Nanobody edits at a surface of the phosphocarrier protein HPr

An exposed leucine is the most distinctive residue of this site on the target, the phosphocarrier protein HPr from unclassified Alphaproteobacteria. Every structure and every effect on binding described here is computed rather than measured.

Target sequence: MTDVYAHVEIKNIKGLHARAAAAFVKIADGFIGTDISVSKNGQEVSGKSILGLMTLAASKGTVITIKTEGAEAKKALDDLVGLVNEKFNED

Starting nanobody: QVQLQESGGGSVQPGGSLTLSCAASGYTESIPDMGWFRQAPGKENEGVAAINLKNGRITYADSVKGRFTISRDNAKDTVYLRMNSLKPEDTAIYYCASVAYDRRTRVNLLYWGQGTQVTVSS

Predicted starting complex, target first:
């Protein structure tokens, strides 16, 4: 079982808005055999769904949980945590 | 060309109900991810509900959970938003949204409808 997770704080000003969600999904879609989910306060969405991620309404300062499972689960997690920590490459 | 058309908006008193519908057309290759967003006067656009049409996974914003229900008609490319126990705070323009893979450009594209007004006032 390769179920791993991390807690990560949203640091970009706009949070998980459309462009940030699209950037997240772009990385997540590259991990075909990996199930990816994102949760906030018990609400869980697919990490491969742009509309789902936007609906979380995760603003700057919010801690989200990224969970990955399956093939390349650890690499997927590391890449996604990195994206969040780099503020989705936004100022 | 993907097109989204909303209907079902209107004015209701607090505690009332409305059902919005969104008919989608023009998809060629991909199964759309569809949802509802809203924009109240002076506020940013916010997600209300989303459904992944491939696997059926549904997401709701915390502010509408338990009051709103998103659903789909499997025989049509149509999604619905049943809104119960409406509050003045639900007053907004409601937009249907879809994400569909565009095989030609090899990217997921985000499409928006024109919006339908929902007004909740006494």
């Amino acid at each position: 079982m390769t179920d791993v997770y991390a807690h990560v704080e949203i640091k970009n000003i706009k949070g998980l808005h459309a462009r940030a969600a699209a950037a997240f999904v772009k990385i997540a879609d590259g991990f075909i055999g990996t199930d990816i989910s994102v949760s906030k306060n018990g609400q869980e969405v697919s990490g491969k769904s742009i509309l789902g991620l936007m609906t979380l309404a995760a603003s700057k300062g919010t801690v989200i949980t990224i969970k990955t499972e399956g093939a390349e689960a650890k690499k997927a997690l590391d890449d996604l945590v990195g994206l969040v920590n780099e503020k989705f490459n936004e100022d | 060309q993907v097109q989204l058309q909303e209907s079902g908006g209107g004015s209701v008193q607090p505690g009332g109900s409305l059902t919005l519908s969104c008919a989608a057309s023009g998809y060629t290759e991909s199964i759309p991810d569809m949802g509802w967003f809203r924009q109240a006067p002076g506020k940013e656009n916010e997600g209300v509900a989303a459904i992944n049409l491939k696997n059926g996974r549904i997401t709701y914003a915390d502010s509408v959970k338990g009051r709103f229900t998103i659903s789909r008609d499997n025989a049509k490319d149509t999604v619905y938003l049943r809104m119960n126990s409406l509050k003045p705070e639900d007053t907004a323009i409601y937009y249907c949204a879809s994400v569909a893979y565009d095989r030609r450009t090899r990217v997921n594209l985000l499409y928006w409808g024109q919006g339908t007004q929902v007004t909740v006032s006494s």

Residues are numbered sequentially along each chain, not by an antibody scheme. The leucine, target L51, initially touches binder D33, F37, A50, A97 and V99. Binder F37 also meets target M54, binder T59 rests against target V45 and T55, and binder Y60 makes a backbone hydrogen bond with target Q43. Each round edits the current lead, which at first is the starting nanobody.

Round 1. The edit R57E reverses a charge in CDR2, where the arginine only grazes target V45 and S46. Predicted binding is about the same, and the edit is dropped. The glutamate forms a hydrogen bond with target S46, which apparently brings no net benefit.

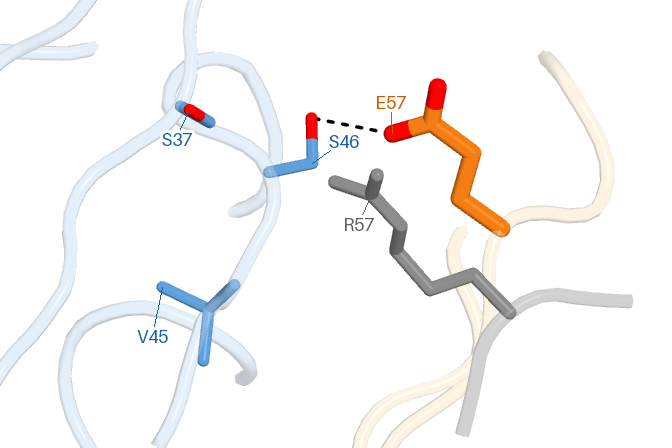
R57E with target S37, V45 and S46; close-ups show the old side chain in gray, the new one in orange and target residues in blue. Dashes in these pictures mark polar contacts in a single prediction; the text follows the consensus of the predictions, so the two can differ.

Round 2. D33F in CDR1 is combined with S98R and V99I in CDR3. The aspartate hydrogen-bonds to target S49 and touches L51, the serine brushes target L51, and the valine lies against target I50 and L51. The set is predicted to impair binding. No reliable pose emerges; losing the hydrogen bond may contribute, but the three effects cannot be separated.

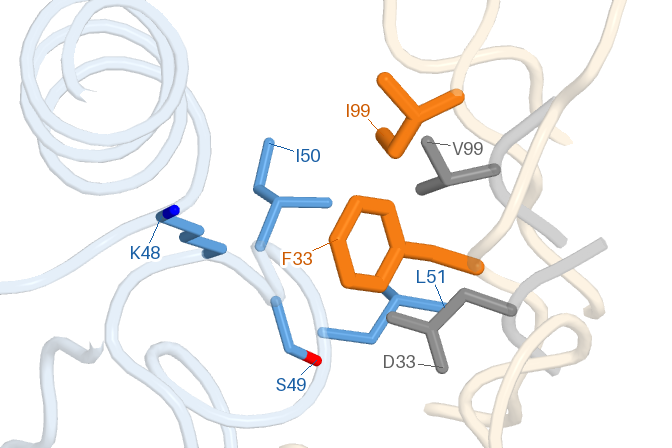
D33F and V99I beside target K48, S49, I50 and L51.

Round 3. D33M replaces the same partner of target S49, while S98V and L110Y alter two CDR3 residues in marginal contact with target L51. The variant is inferior by the score. Its placement is uncertain, though methionine is unlikely to reproduce the aspartate's polar contact.

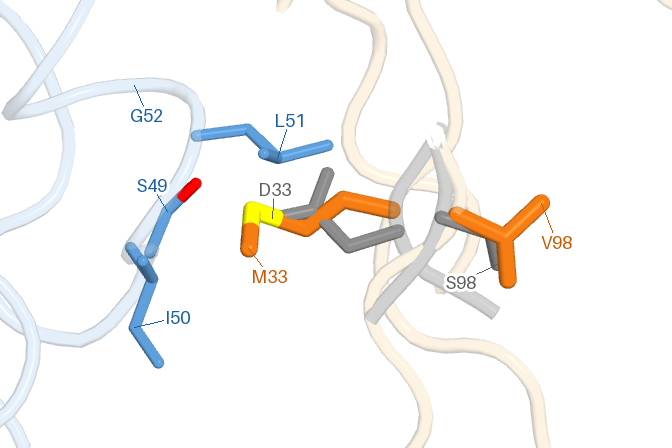
D33M and S98V, laid onto the earlier pose, with target S49, I50, L51 and G52.

Round 4. D33Q alone puts a longer, neutral amide in place of the carboxylate beside target S49 and L51. The predicted effect is negative. The complex cannot be modelled with confidence, but since glutamine can still form hydrogen bonds, the result suggests that the charge matters.

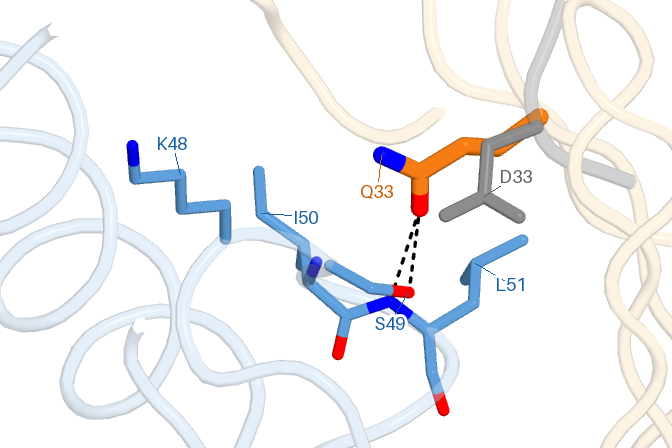
D33Q near target K48, S49, I50 and L51.

Round 5. D33F is paired with R57N, changing the contact with target S49 and L51 and the faint one with target V45 and S46. The pair is predicted to diminish binding. Again there is no dependable pose, and removal of the carboxylate is a plausible cause shared with the previous three rounds.

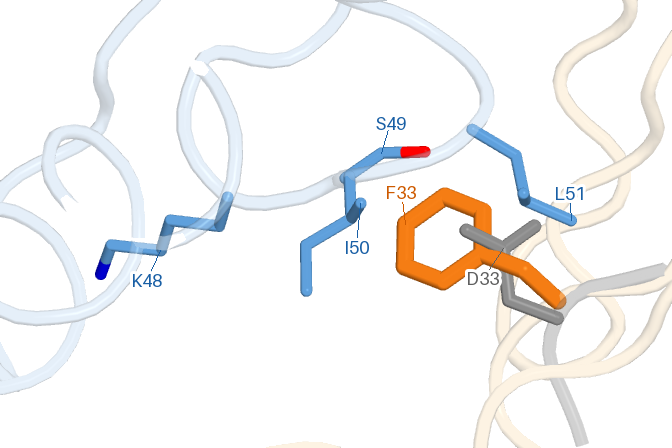
D33F, superimposed on the earlier pose, with target K48, S49, I50 and L51.

Round 6. D33E lengthens the acidic side chain beside target S49 and L51 by one methylene. It is predicted to improve binding and gives the new current lead. The glutamate keeps the hydrogen bond to target S49, fits against S49, I50 and L51, and adds hydrogen bonds to the backbone of I50 and L51, while binder A97 loses contact with that leucine. Target I50 and L51 begin a helix, where free backbone NH groups suit a negative charge, and the extra length probably brings the carboxylate within their reach.

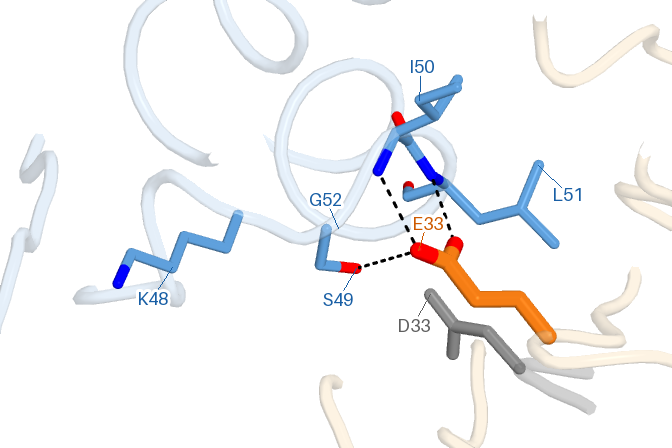
D33E with target K48, S49, I50, L51 and G52.

Round 7. E33F, M34V and T59I are made together. The glutamate holds the bonds just described, the methionine skims target L51, and the threonine touches target V45, G52 and T55. By the score the variant is far inferior. It has no trustworthy pose; a phenyl ring cannot replace the glutamate's hydrogen bonds, which likely accounts for part of the drop.

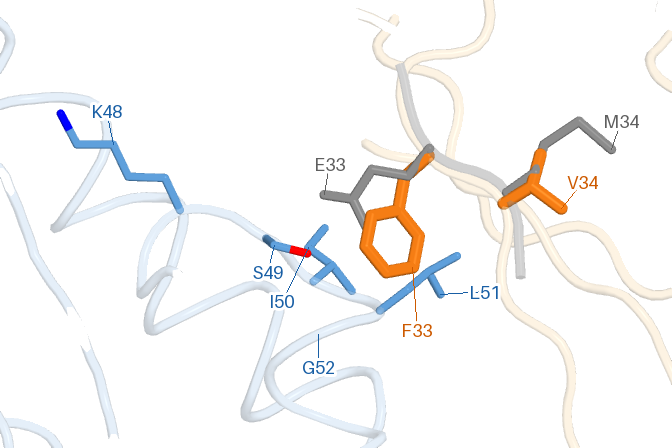
E33F and M34V, laid onto the earlier pose, with target K48 through G52.

Round 8. E29S in CDR1 and Y101W in CDR3 change residues without persistent target contact, and R57K changes one that just reaches target S46. The predicted effect is neutral, so the current lead stands. The new residues are no more engaged than the old, which probably explains the result.

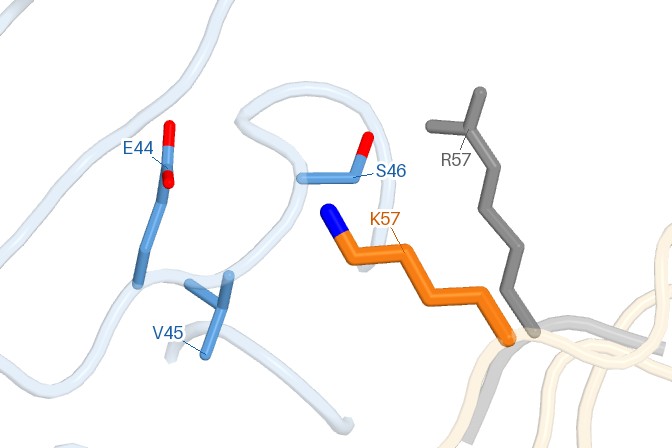
R57K near target E44, V45 and S46.

Round 9. N108Y enlarges a CDR3 residue that only grazes target I50. The edit is predicted to boost binding and is carried forward. The tyrosine lies against target A22, V25 and I50 and hydrogen-bonds to target D29. Its ring appears to cover a nonpolar patch between two helices that the small, polar asparagine leaves open.

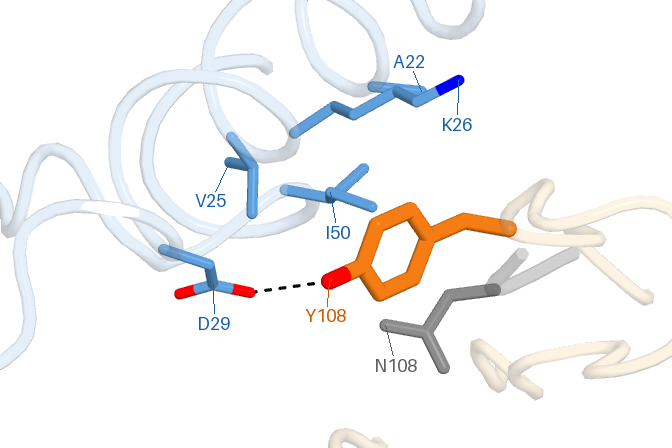
N108Y with target A22, V25, K26, D29 and I50.

Round 10. This round combines N52I, R57E and L110H. In the current lead, binder N52 has no stable contact, R57 touches target S46 and forms a salt bridge with target D35, and L110 rests on target M54. The predicted effect is negative. The isoleucine meets target S49, the glutamate hydrogen-bonds to target S46, the histidine touches target A18, and binder R106 gains a backbone hydrogen bond with target K26. Losing the salt bridge and the nonpolar contact with the methionine may outweigh these gains.

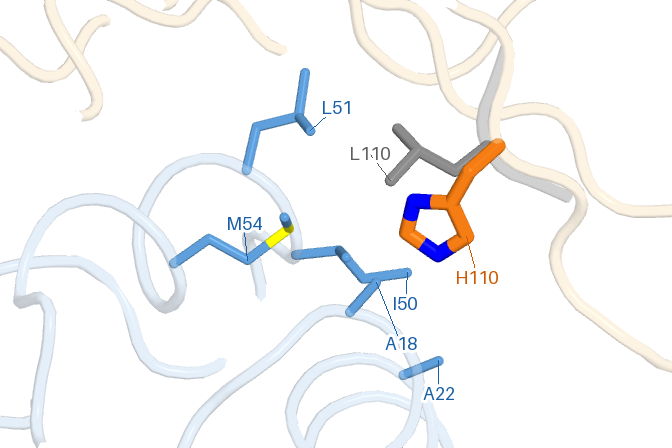
L110H with target A18, A22, I50, L51 and M54.

Round 11. G35F adds a ring at a CDR1 glycine in slight contact with target L51. It is predicted to impair binding severely. No convincing pose is found, and the likely reason is crowding, with the ring taking space that the target leucine needs.

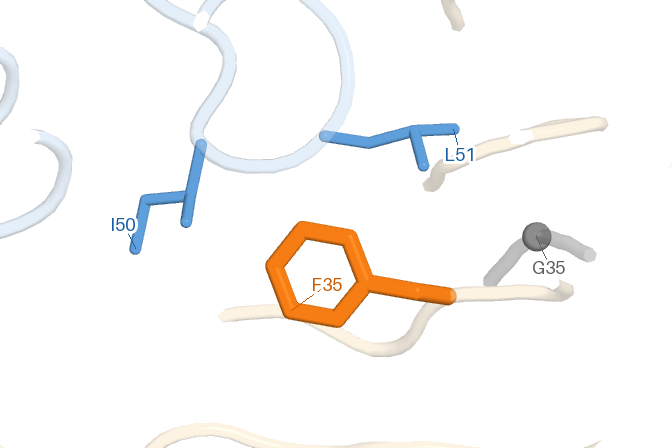
G35F beside target I50 and L51.

Round 12. G35D alters the same glycine, and Y108E replaces the tyrosine that contacts target A22, V25, I50 and D29. The predicted effect is strongly negative. Without a reliable structure the cause is uncertain, but both edits would put charge against nonpolar surface, and the glutamate could also repel target D29.

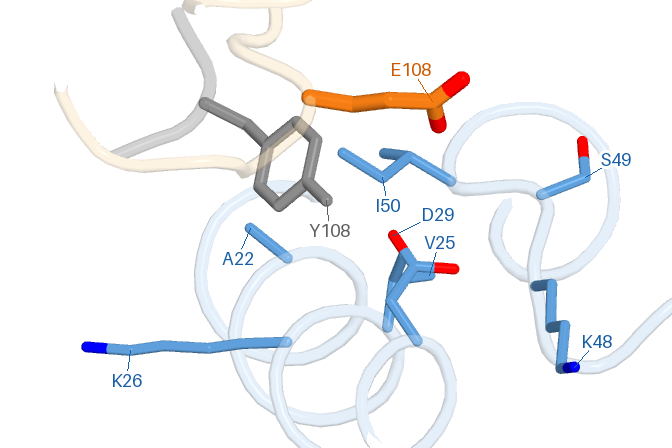
Y108E with target A22, V25, K26, D29, K48, S49 and I50.

Round 13. Y101W is tested alone, at a position with no lasting target contact. The score hardly moves, and the edit is not kept. The tryptophan also stays unengaged. Binder R106 gains a backbone hydrogen bond with target K26 and binder L110 touches target L51, seemingly to little effect.

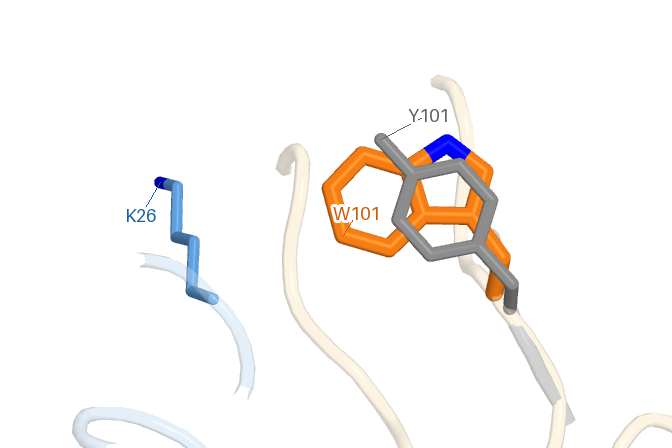
Y101W and target K26.

Round 14. N52M and I58T change two CDR2 residues, neither in steady contact with the target. The variant is superior by the score and becomes the current lead. The methionine settles against target K48 and S49, the threonine remains off the interface, and binder Y108 now also touches target K26. A long, flexible side chain covering the target loop is a plausible explanation, although neither edit is tested alone.

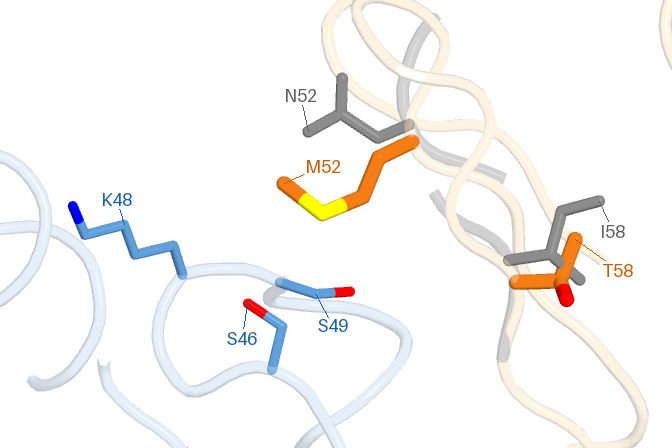
N52M and I58T with target S46, K48 and S49.

Round 15. Y101W is joined by T105I, both at CDR3 positions lacking stable contacts. Predicted binding is essentially unchanged, and the current lead stays. The tryptophan brushes target K26, while the isoleucine finds no partner. That lysine gains a backbone hydrogen bond with binder R106 but loses its contact with binder Y108, possibly an even trade.

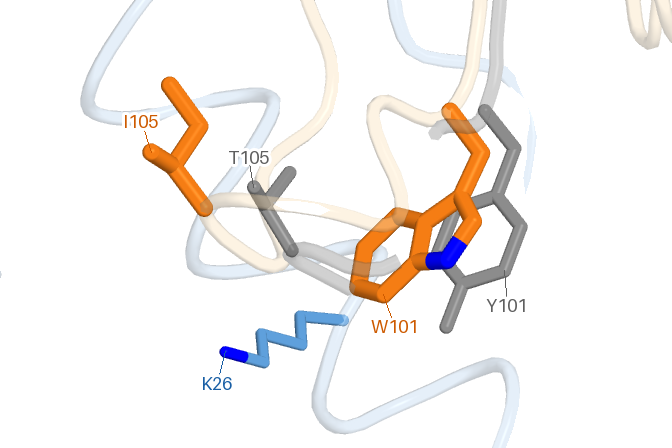
Y101W and T105I with target K26.

Round 16. P32S in CDR1 accompanies Y101W and V107E in CDR3; none of the old residues holds a target contact. The combination is predicted to improve binding, and all three edits are retained. The glutamate forms a salt bridge with target K26, binder R106 makes its backbone hydrogen bond to the same lysine, and the serine and tryptophan stay unengaged. The charge pair is the likeliest contributor, since Y101W and the backbone bond appear earlier without benefit, but a role for P32S cannot be excluded.

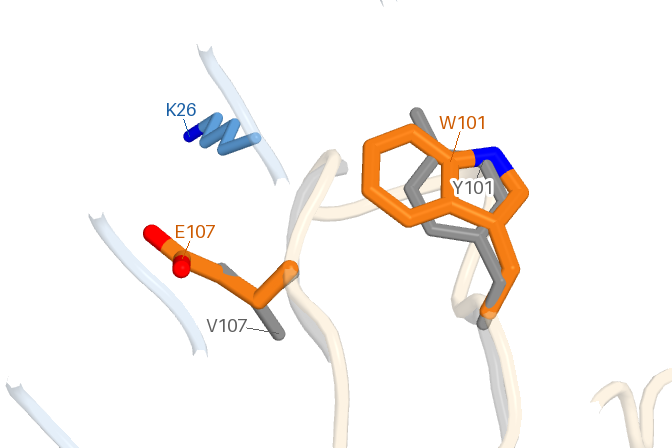
V107E and Y101W with target K26.

Round 17. Y108F removes the hydroxyl from the tyrosine that touches target V25, K26 and I50 and hydrogen-bonds to target D29. The two designs are comparable by the score, so tyrosine remains. Phenylalanine keeps the packing without the hydrogen bond, which suggests that the ring supplies most of this position's value.

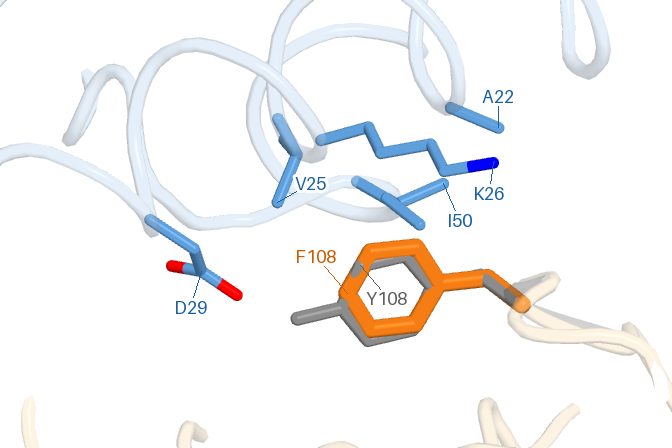
Y108F with target A22, V25, K26, D29 and I50.

Round 18. T105I alone replaces a CDR3 threonine that has no regular partner on the target. No appreciable change in binding is predicted, and the edit is set aside. The isoleucine makes no steady contact either, presumably lying too far away for its nonpolar surface to matter.

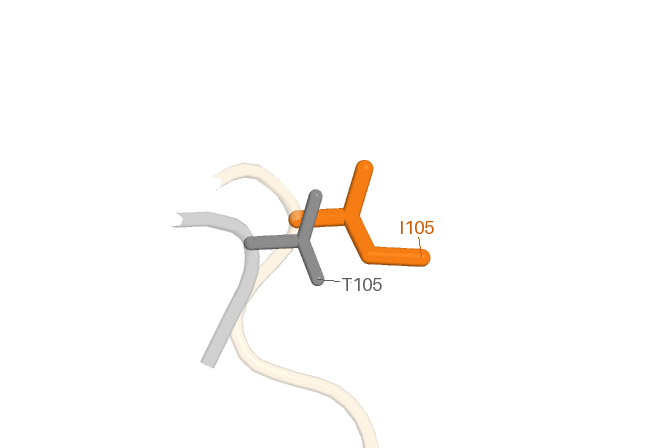
T105I, with no target residue close enough to be drawn.

Round 19. A50Y and R57T in CDR2 are combined with V99L in CDR3. The alanine touches target L51, the arginine target S46, and the valine target I50 and L51. The set is predicted to diminish binding greatly. The nanobody adopts a different pose, in which the tyrosine lies against target S46, S49 and G52 and hydrogen-bonds to the S46 backbone. The threonine is out of contact, and the new leucine meets target I50, L51 and M54. Added bulk around target L51 may force this less favorable arrangement, though no single edit can be blamed.

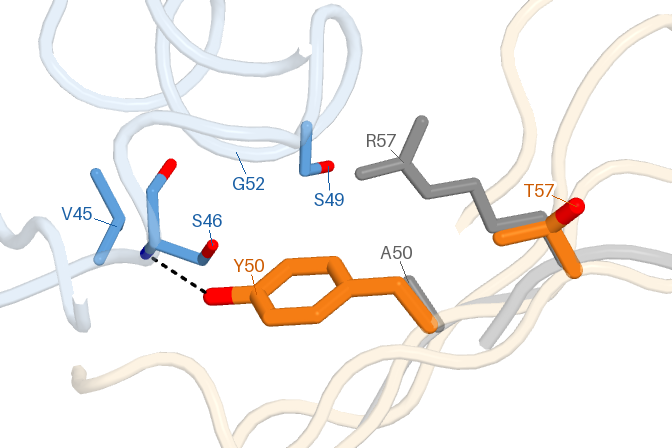
A50Y and R57T, with the old binder laid onto the new pose, near target V45, S46, S49 and G52.

The best design overall is the lead from round 16, which carries P32S, D33E, N52M, I58T, Y101W, V107E and N108Y. It is far superior to the starting nanobody by the score, and its interface is modelled with confidence.

Final nanobody: QVQLQESGGGSVQPGGSLTLSCAASGYTESISEMGWFRQAPGKENEGVAAIMLKNGRTTYADSVKGRFTISRDNAKDTVYLRMNSLKPEDTAIYYCASVAWDRRTREYLLYWGQGTQVTVSS

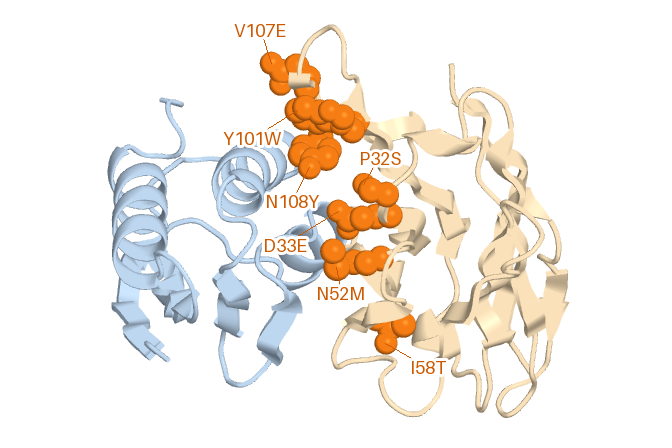
The whole final complex, with the target in pale blue, the binder in pale orange and side chains that differ from the start as orange spheres.

The predictions favor a binder that surrounds target L51 with nonpolar surface and offers a carboxylate to the start of its helix. Glutamate at binder position 33 does this best among the residues tried, reaching both target S49 and the backbone of I50 and L51. Binder F37, A50, V99 and L110 supply the nonpolar contacts with target I50, L51 and M54, and glycine at binder position 35 appears to leave the necessary room.

Around this core, the predictions favor an aromatic ring at binder position 108, either tyrosine or phenylalanine, over target V25, K26 and I50. A methionine at binder position 52 against target K48 and S49 and a glutamate at 107 opposite target K26 are also supported, though only as parts of combined edits. Binder R57, T59, Y60 and D62 complete the interface along the target strand bearing Q43, V45 and S46. The tested edits at binder positions 101 and 105 make little predicted difference. The changes to avoid, by these predictions, are removing the negative charge at binder position 33, adding bulk at 35 and possibly at 50, and probably placing charged side chains against the target's nonpolar patch.